The target is a transcriptional antiterminator from Veronia, possibly just one domain of the protein.

Target sequence: MISRDAYKYFEISCQHYLEIDVLLKNGEEVRGFANEIRLIDIMGENREFLVLRQPGMSIDIDLDDVYAMNAATENAHFSYVKIAGKNAAIPYNEKNCAREVKR

The site spans several strands, their neighbouring loops and a short helix near the C-terminus. The binder is an antibody Fv.

Starting design: VH: EVQLVESGAEVKKPGASVKVSCKASGYNFTRSFMHWVRQAPGQRLEWMGWILALDGWIKYSQKFQDRVTITRDTSASTAYMELSSLRSEDTAIYYCARRPLFRDDDDDSYGTLVLEYWGQGTLVTVSS VL: QSALTQPASVSGSPGQSITISCTGTSSDVRFLDYVSWFQQHPGKAPKLMLYDANKRASGVSSRFSGSKSGNTASLTISGLQAEDEADYYCSSFDGTESWVFGGGTKLTVL

Numbering runs sequentially along each chain. Binder residues are marked VH or VL, and all others are the target's. Every structure and binding outcome here is a computed prediction, with no experiment behind it. Each trial mutates the best design so far, the incumbent, and is compared with it.

## Trial 1

With VH W57V, F102W and T112V swapped in, is the binder predicted to hold the target differently? Yes, far less well.

In the incumbent, VH Trp57 in CDR-H2 lies against Leu23, Lys25 and Tyr67. In CDR-H3, VH Thr112 touches Glu29, while VH Phe102 nestles among Asp21, Leu23, Glu29, Asn70 and Tyr80. Tryptophan may be too bulky there, but the variant has no reliable pose to inspect.

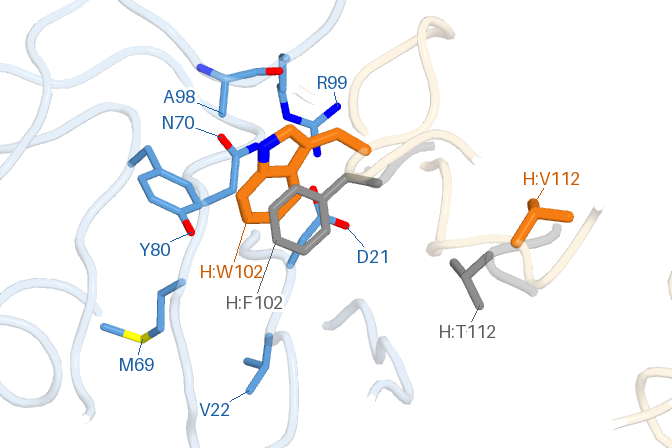
VH F102W and T112V overlaid on the incumbent's pose near Asp21, Asn70 and Tyr80, with old side chains gray, new ones orange and target residues blue. Dashes in these pictures mark polar contacts in a single prediction; the discussion ignores those that don't recur across predictions.

## Trial 2

What is the predicted binding outcome of VH L54I, F102T and D104Q? A large reduction.

The mutations reshape VH Leu54, which rests on Tyr80, neutralize VH Asp104 beside Lys102, and remove the VH Phe102 ring. Threonine probably cannot cover the same surface, though no dependable pose emerges.

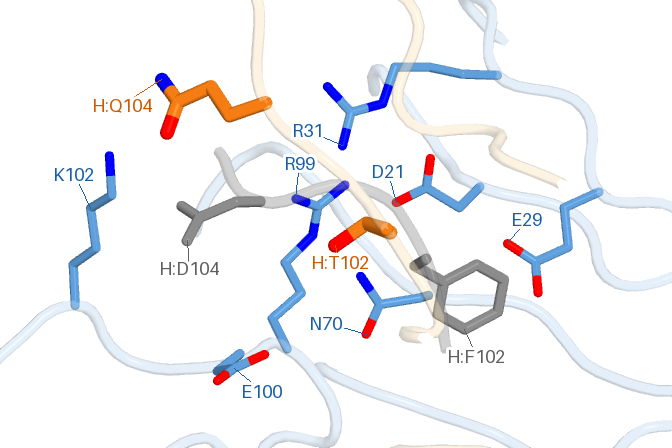
VH F102T and D104Q on the incumbent's pose, near Asp21, Glu29 and Lys102.

## Trial 3

Would VH W57L with VL Y34R and S98G be expected to raise or lower binding? Raise it, most likely.

VL Tyr34 in CDR-L1 hydrogen-bonds to Glu28, and arginine replaces that bond with a salt bridge. VH Leu57 keeps only the Tyr67 contact, and VL position 98 has no steady contact either way. The charge pairing plausibly helps, although it is not tested alone. All three mutations carry forward.

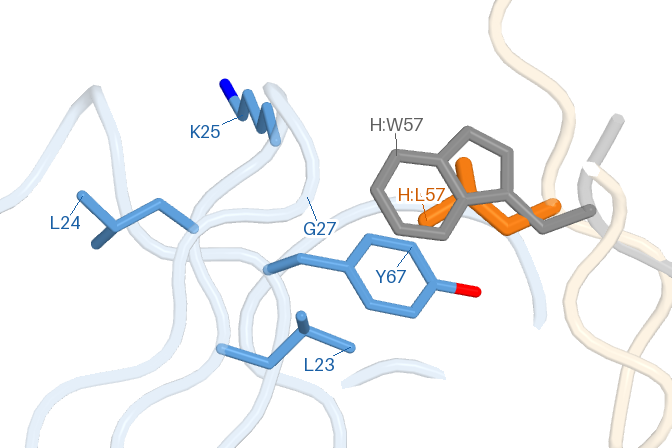
VH W57L with Leu23, Lys25 and Tyr67.

## Trial 4

In which direction do VH D55P and F102L with VL G95D push predicted binding? Sharply downward.

In the incumbent, VH Asp55 hydrogen-bonds to Tyr67 and pairs with Lys82, and proline can do neither. Leucine lacks the flat face of VH Phe102, and aspartate may constrain VL Gly95, whose backbone bonds to Asn26. Without a trustworthy pose, all three remain suspects.

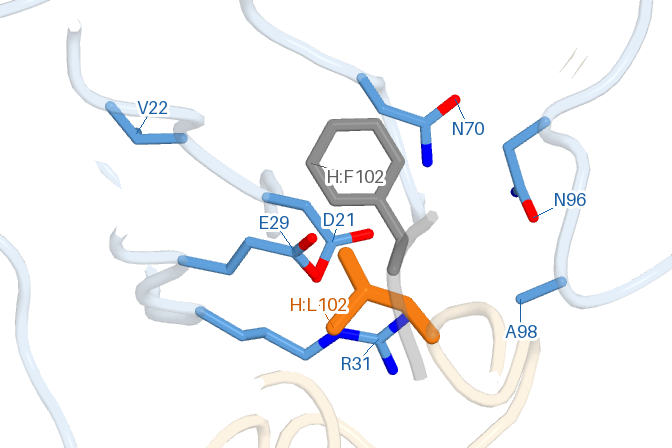
VH F102L on the incumbent's pose, near Asp21, Glu29 and Asn70.

## Trial 5

Is the variant with VH L54Q, Y110M and VL F93V predicted to bind better or worse than the incumbent? Much worse.

VH Gln54 adds a hydrogen bond to Tyr80, but VL Val93 loses phenylalanine's contact with Glu28. VH Met110 only grazes Glu29 and Gln54, where tyrosine had no steady contact. The binder also shifts, which may outweigh the new bond.

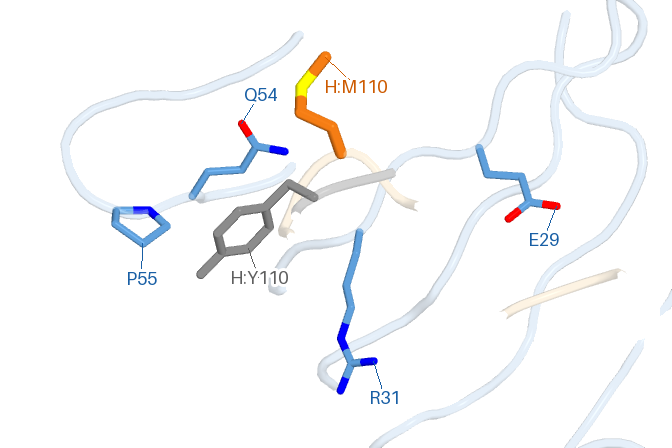
VH Y110M with Glu29, Arg31 and Gln54.

## Trial 6

Is the VH F102N, Y110Q and G111N variant a poorer binder in the model? Yes, far poorer.

Small, polar asparagine seems ill suited to the VH Phe102 patch around Leu23 and Tyr80. VH Tyr110 and Gly111 have no steady contacts to lose, but may shape CDR-H3. The variant's pose is too uncertain to separate these effects.

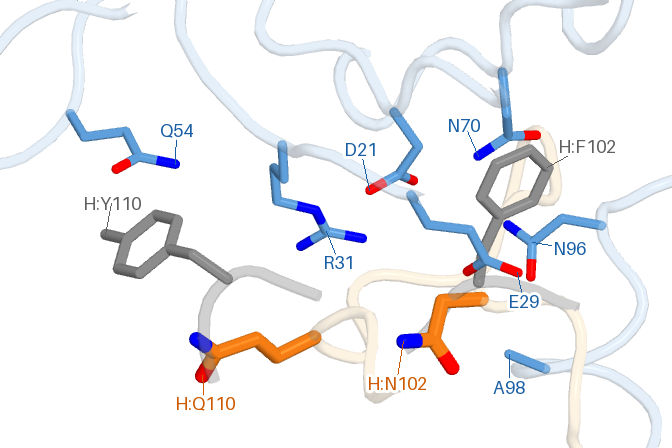
VH F102N and Y110Q on the incumbent's pose, near Asp21, Gln54 and Asn70.

## Trial 7

If we swap in VH R98G, R103T and Y110R, does the predicted hold change? Yes, it weakens greatly.

Of these incumbent residues, only VH Arg103 steadily touches the target, against the like-charged Arg31. Lost contacts therefore explain little, and the variant cannot be placed reliably. Glycine at the base of CDR-H3, or losing VH Tyr110, might unsettle the loop.

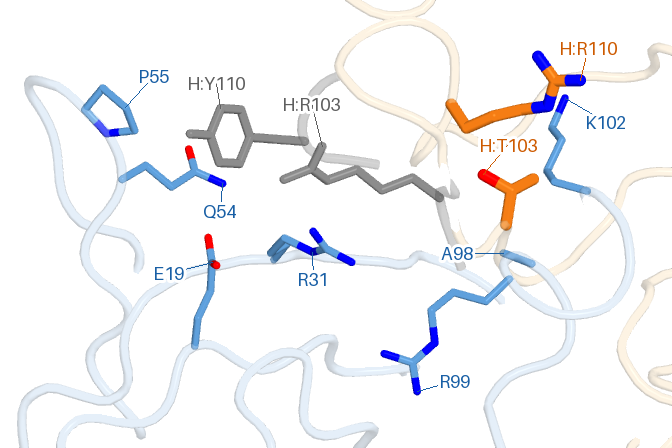
VH R103T and Y110R on the incumbent's pose, near Arg31, Gln54 and Lys102.

## Trial 8

What binding outcome is computed for VH L57Q, D105W and G111N? No meaningful shift.

VH Trp105 trades aspartate's salt bridge with Arg31 for broad packing that includes Glu19, Asp21, Arg31 and Arg99. VH Gln57 adds a hydrogen bond to Tyr67, while VH Asn111 finds no steady partner. Elsewhere, the VH Asp104 backbone bonds to Arg31, but VH Asp55 loses its bridge to Lys82. Gains and losses may cancel, and the incumbent stays.

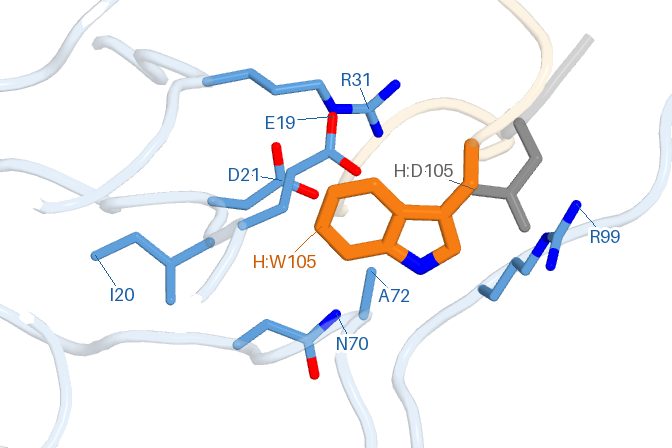
VH D105W with Glu19, Asp21, Arg31 and Arg99.

## Trial 9

Should VH R31L, D55E and Y110L raise or lower predicted binding? Lower it, and by a lot.

In CDR-H1, VH Leu31 still touches Cys97 but forfeits arginine's salt bridge with Glu94. The longer VH Glu55 hydrogen-bonds to Tyr67 and Tyr80 but no longer forms a salt bridge with Lys82. VH Leu110 merely brushes the target. The pose moves and VH Phe102 loses its backbone bond to Glu29, suggesting a poorer overall fit.

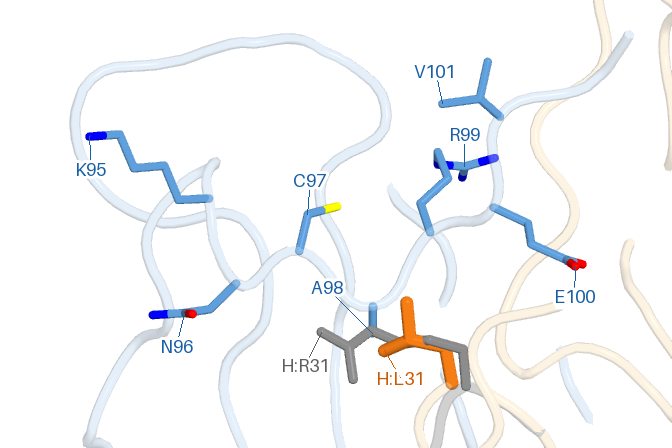
VH R31L with Asn96, Cys97, Ala98 and Glu100.

## Trial 10

Which way do VH S32T, R99L and Y110N move computed binding? Steeply downward.

VH Arg99 in CDR-H3 hydrogen-bonds to the Gly27 backbone and pairs with Glu29, and leucine's side chain can supply neither interaction. VH Ser32 and Tyr110 make no steady contacts. Losing the arginine is a plausible cause, though no credible pose is available to check.

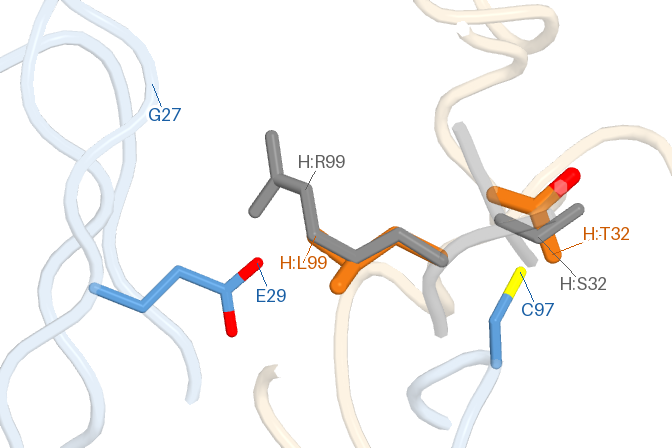
VH R99L and S32T on the incumbent's pose, near Gly27, Glu29 and Cys97.

## Trial 11

Would VH I58T and P100L with VL L32I be expected to bind better or worse than the incumbent? Better.

VH Leu100 grazes Glu29, as proline does, and also Glu100. The other two positions make no steady contact before or after, while VH Asp104 gains packing on Arg99. These small changes hardly explain the result, though removing proline may let CDR-H3 settle differently. All three mutations are kept.

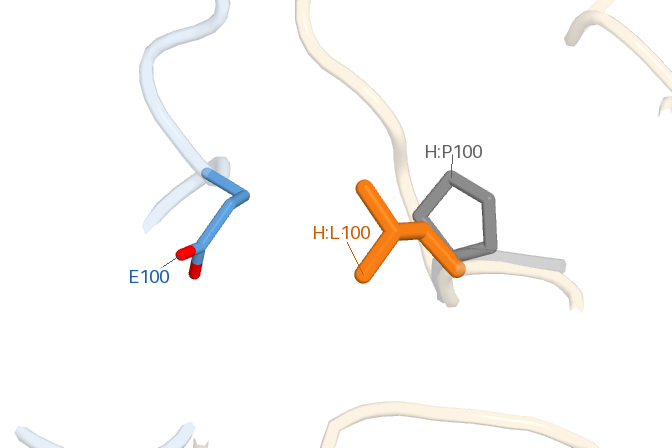
VH P100L with Glu100.

## Trial 12

Is the VH R31N, R103W and D105E variant predicted to be a poorer binder? Yes, it is poorer.

VH Asn31 gives up arginine's salt bridge, now with Glu100. VH Trp103 loses the backbone bond to Arg31 and the packing on Lys102, and VH Glu105 loses aspartate's bridge to Lys102. VH Phe102's bond to Glu29 and VH Asp104's contact with Arg99 also disappear, suggesting that CDR-H3 sits less snugly.

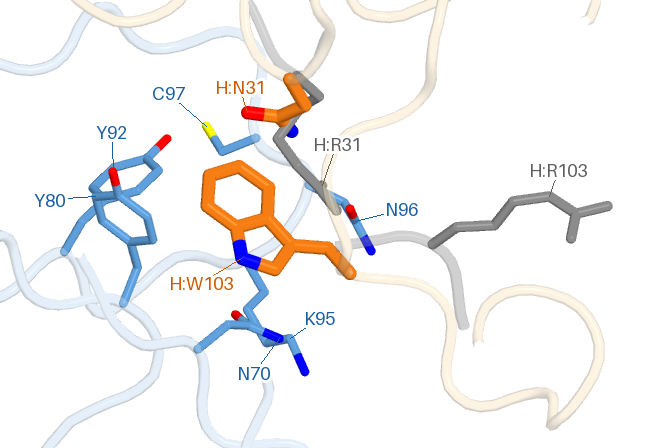
VH R103W and R31N, with the incumbent overlaid on the variant's pose, near Tyr80, Asn96 and Cys97.

## Trial 13

With VH L57Y, R103Y and G111N swapped in, does the modelled grip differ? Yes, it improves.

VH Tyr57 keeps the Tyr67 contact, packs on Lys25 and hydrogen-bonds to its backbone. VH Tyr103 retains arginine's backbone bond to Arg31 and packing on Lys102, without the charge repulsion. VH Asn111 now hydrogen-bonds to Gln54. Nearby, Arg31 gains a salt bridge from VH Asp104 and a backbone bond from VH Ser109. Any of these may contribute, and all three mutations carry forward.

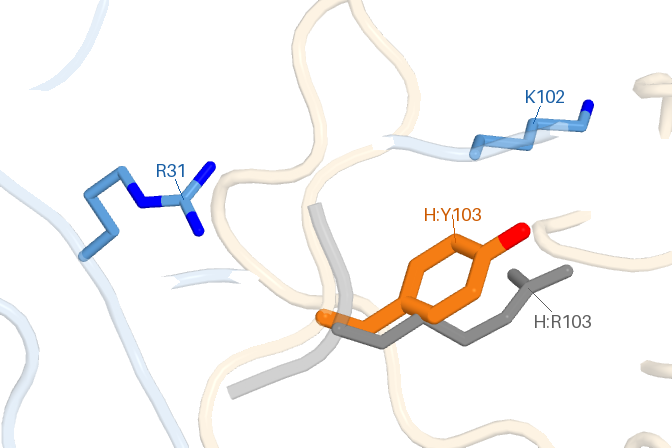
VH R103Y with Arg31 and Lys102.

## Trial 14

What is the expected binding outcome of VH Y57W and N111G with VL R34Y? A large reduction.

These reversions remove the side chains that bond to the Lys25 backbone, Gln54, Glu28 and the Glu29 backbone, and no convincing pose remains. The starting design accommodates all three original residues, so their effect probably depends on the mutations made since.

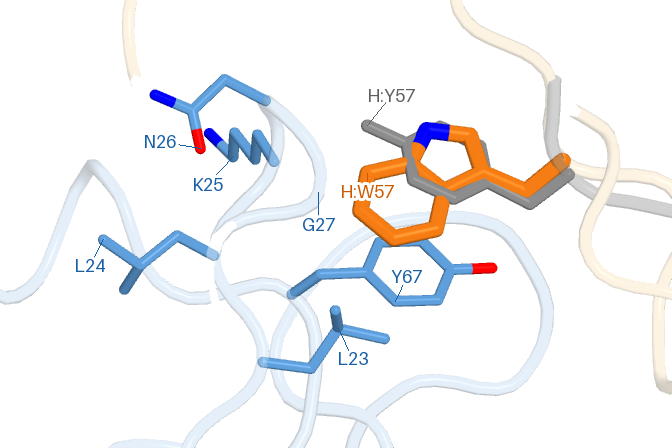
VH Y57W on the incumbent's pose, near Leu23, Lys25 and Tyr67.

## What the target wants

The best design comes from trial 13 and is predicted to bind far better than the start. It carries VH W57Y, I58T, P100L, R103Y and G111N, with VL L32I, Y34R and S98G.

Final design: VH: EVQLVESGAEVKKPGASVKVSCKASGYNFTRSFMHWVRQAPGQRLEWMGWILALDGYTKYSQKFQDRVTITRDTSASTAYMELSSLRSEDTAIYYCARRLLFYDDDDDSYNTLVLEYWGQGTLVTVSS VL: QSALTQPASVSGSPGQSITISCTGTSSDVRFIDRVSWFQQHPGKAPKLMLYDANKRASGVSSRFSGSKSGNTASLTISGLQAEDEADYYCSSFDGTEGWVFGGGTKLTVL

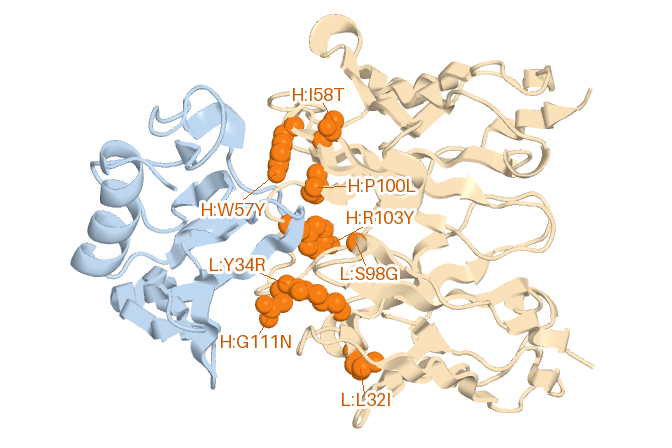
The final complex, with the target pale blue, the binder pale orange and side chains that differ from the start as orange spheres.

Because mutations always come in groups, each preference is an inference. The predictions favor phenylalanine at VH 102, against Leu23 and Tyr80, and tyrosine at VH 110, which finally packs on Arg31, Gln54 and Pro55. Every variant replacing either fares far worse.

They also favor matched charges: VL Arg34 for Glu28, VH Arg99 for Glu29, VH Asp55 for Lys82, and VH Asp104 for Arg31 and Arg99. Around these, they favor VH Tyr57 along Lys25 and Tyr67, neutral VH Tyr103 beside Lys102, VH Asn111 reaching Gln54, and VH Arg31 bonding to the backbone around Asn96.

The predictions argue against stripping these charge pairs, putting tryptophan at VH 102 or 103, or treating a residue as dispensable because it lacks steady contacts. Extra packing or another hydrogen bond seems to help only when the existing interface stays largely intact.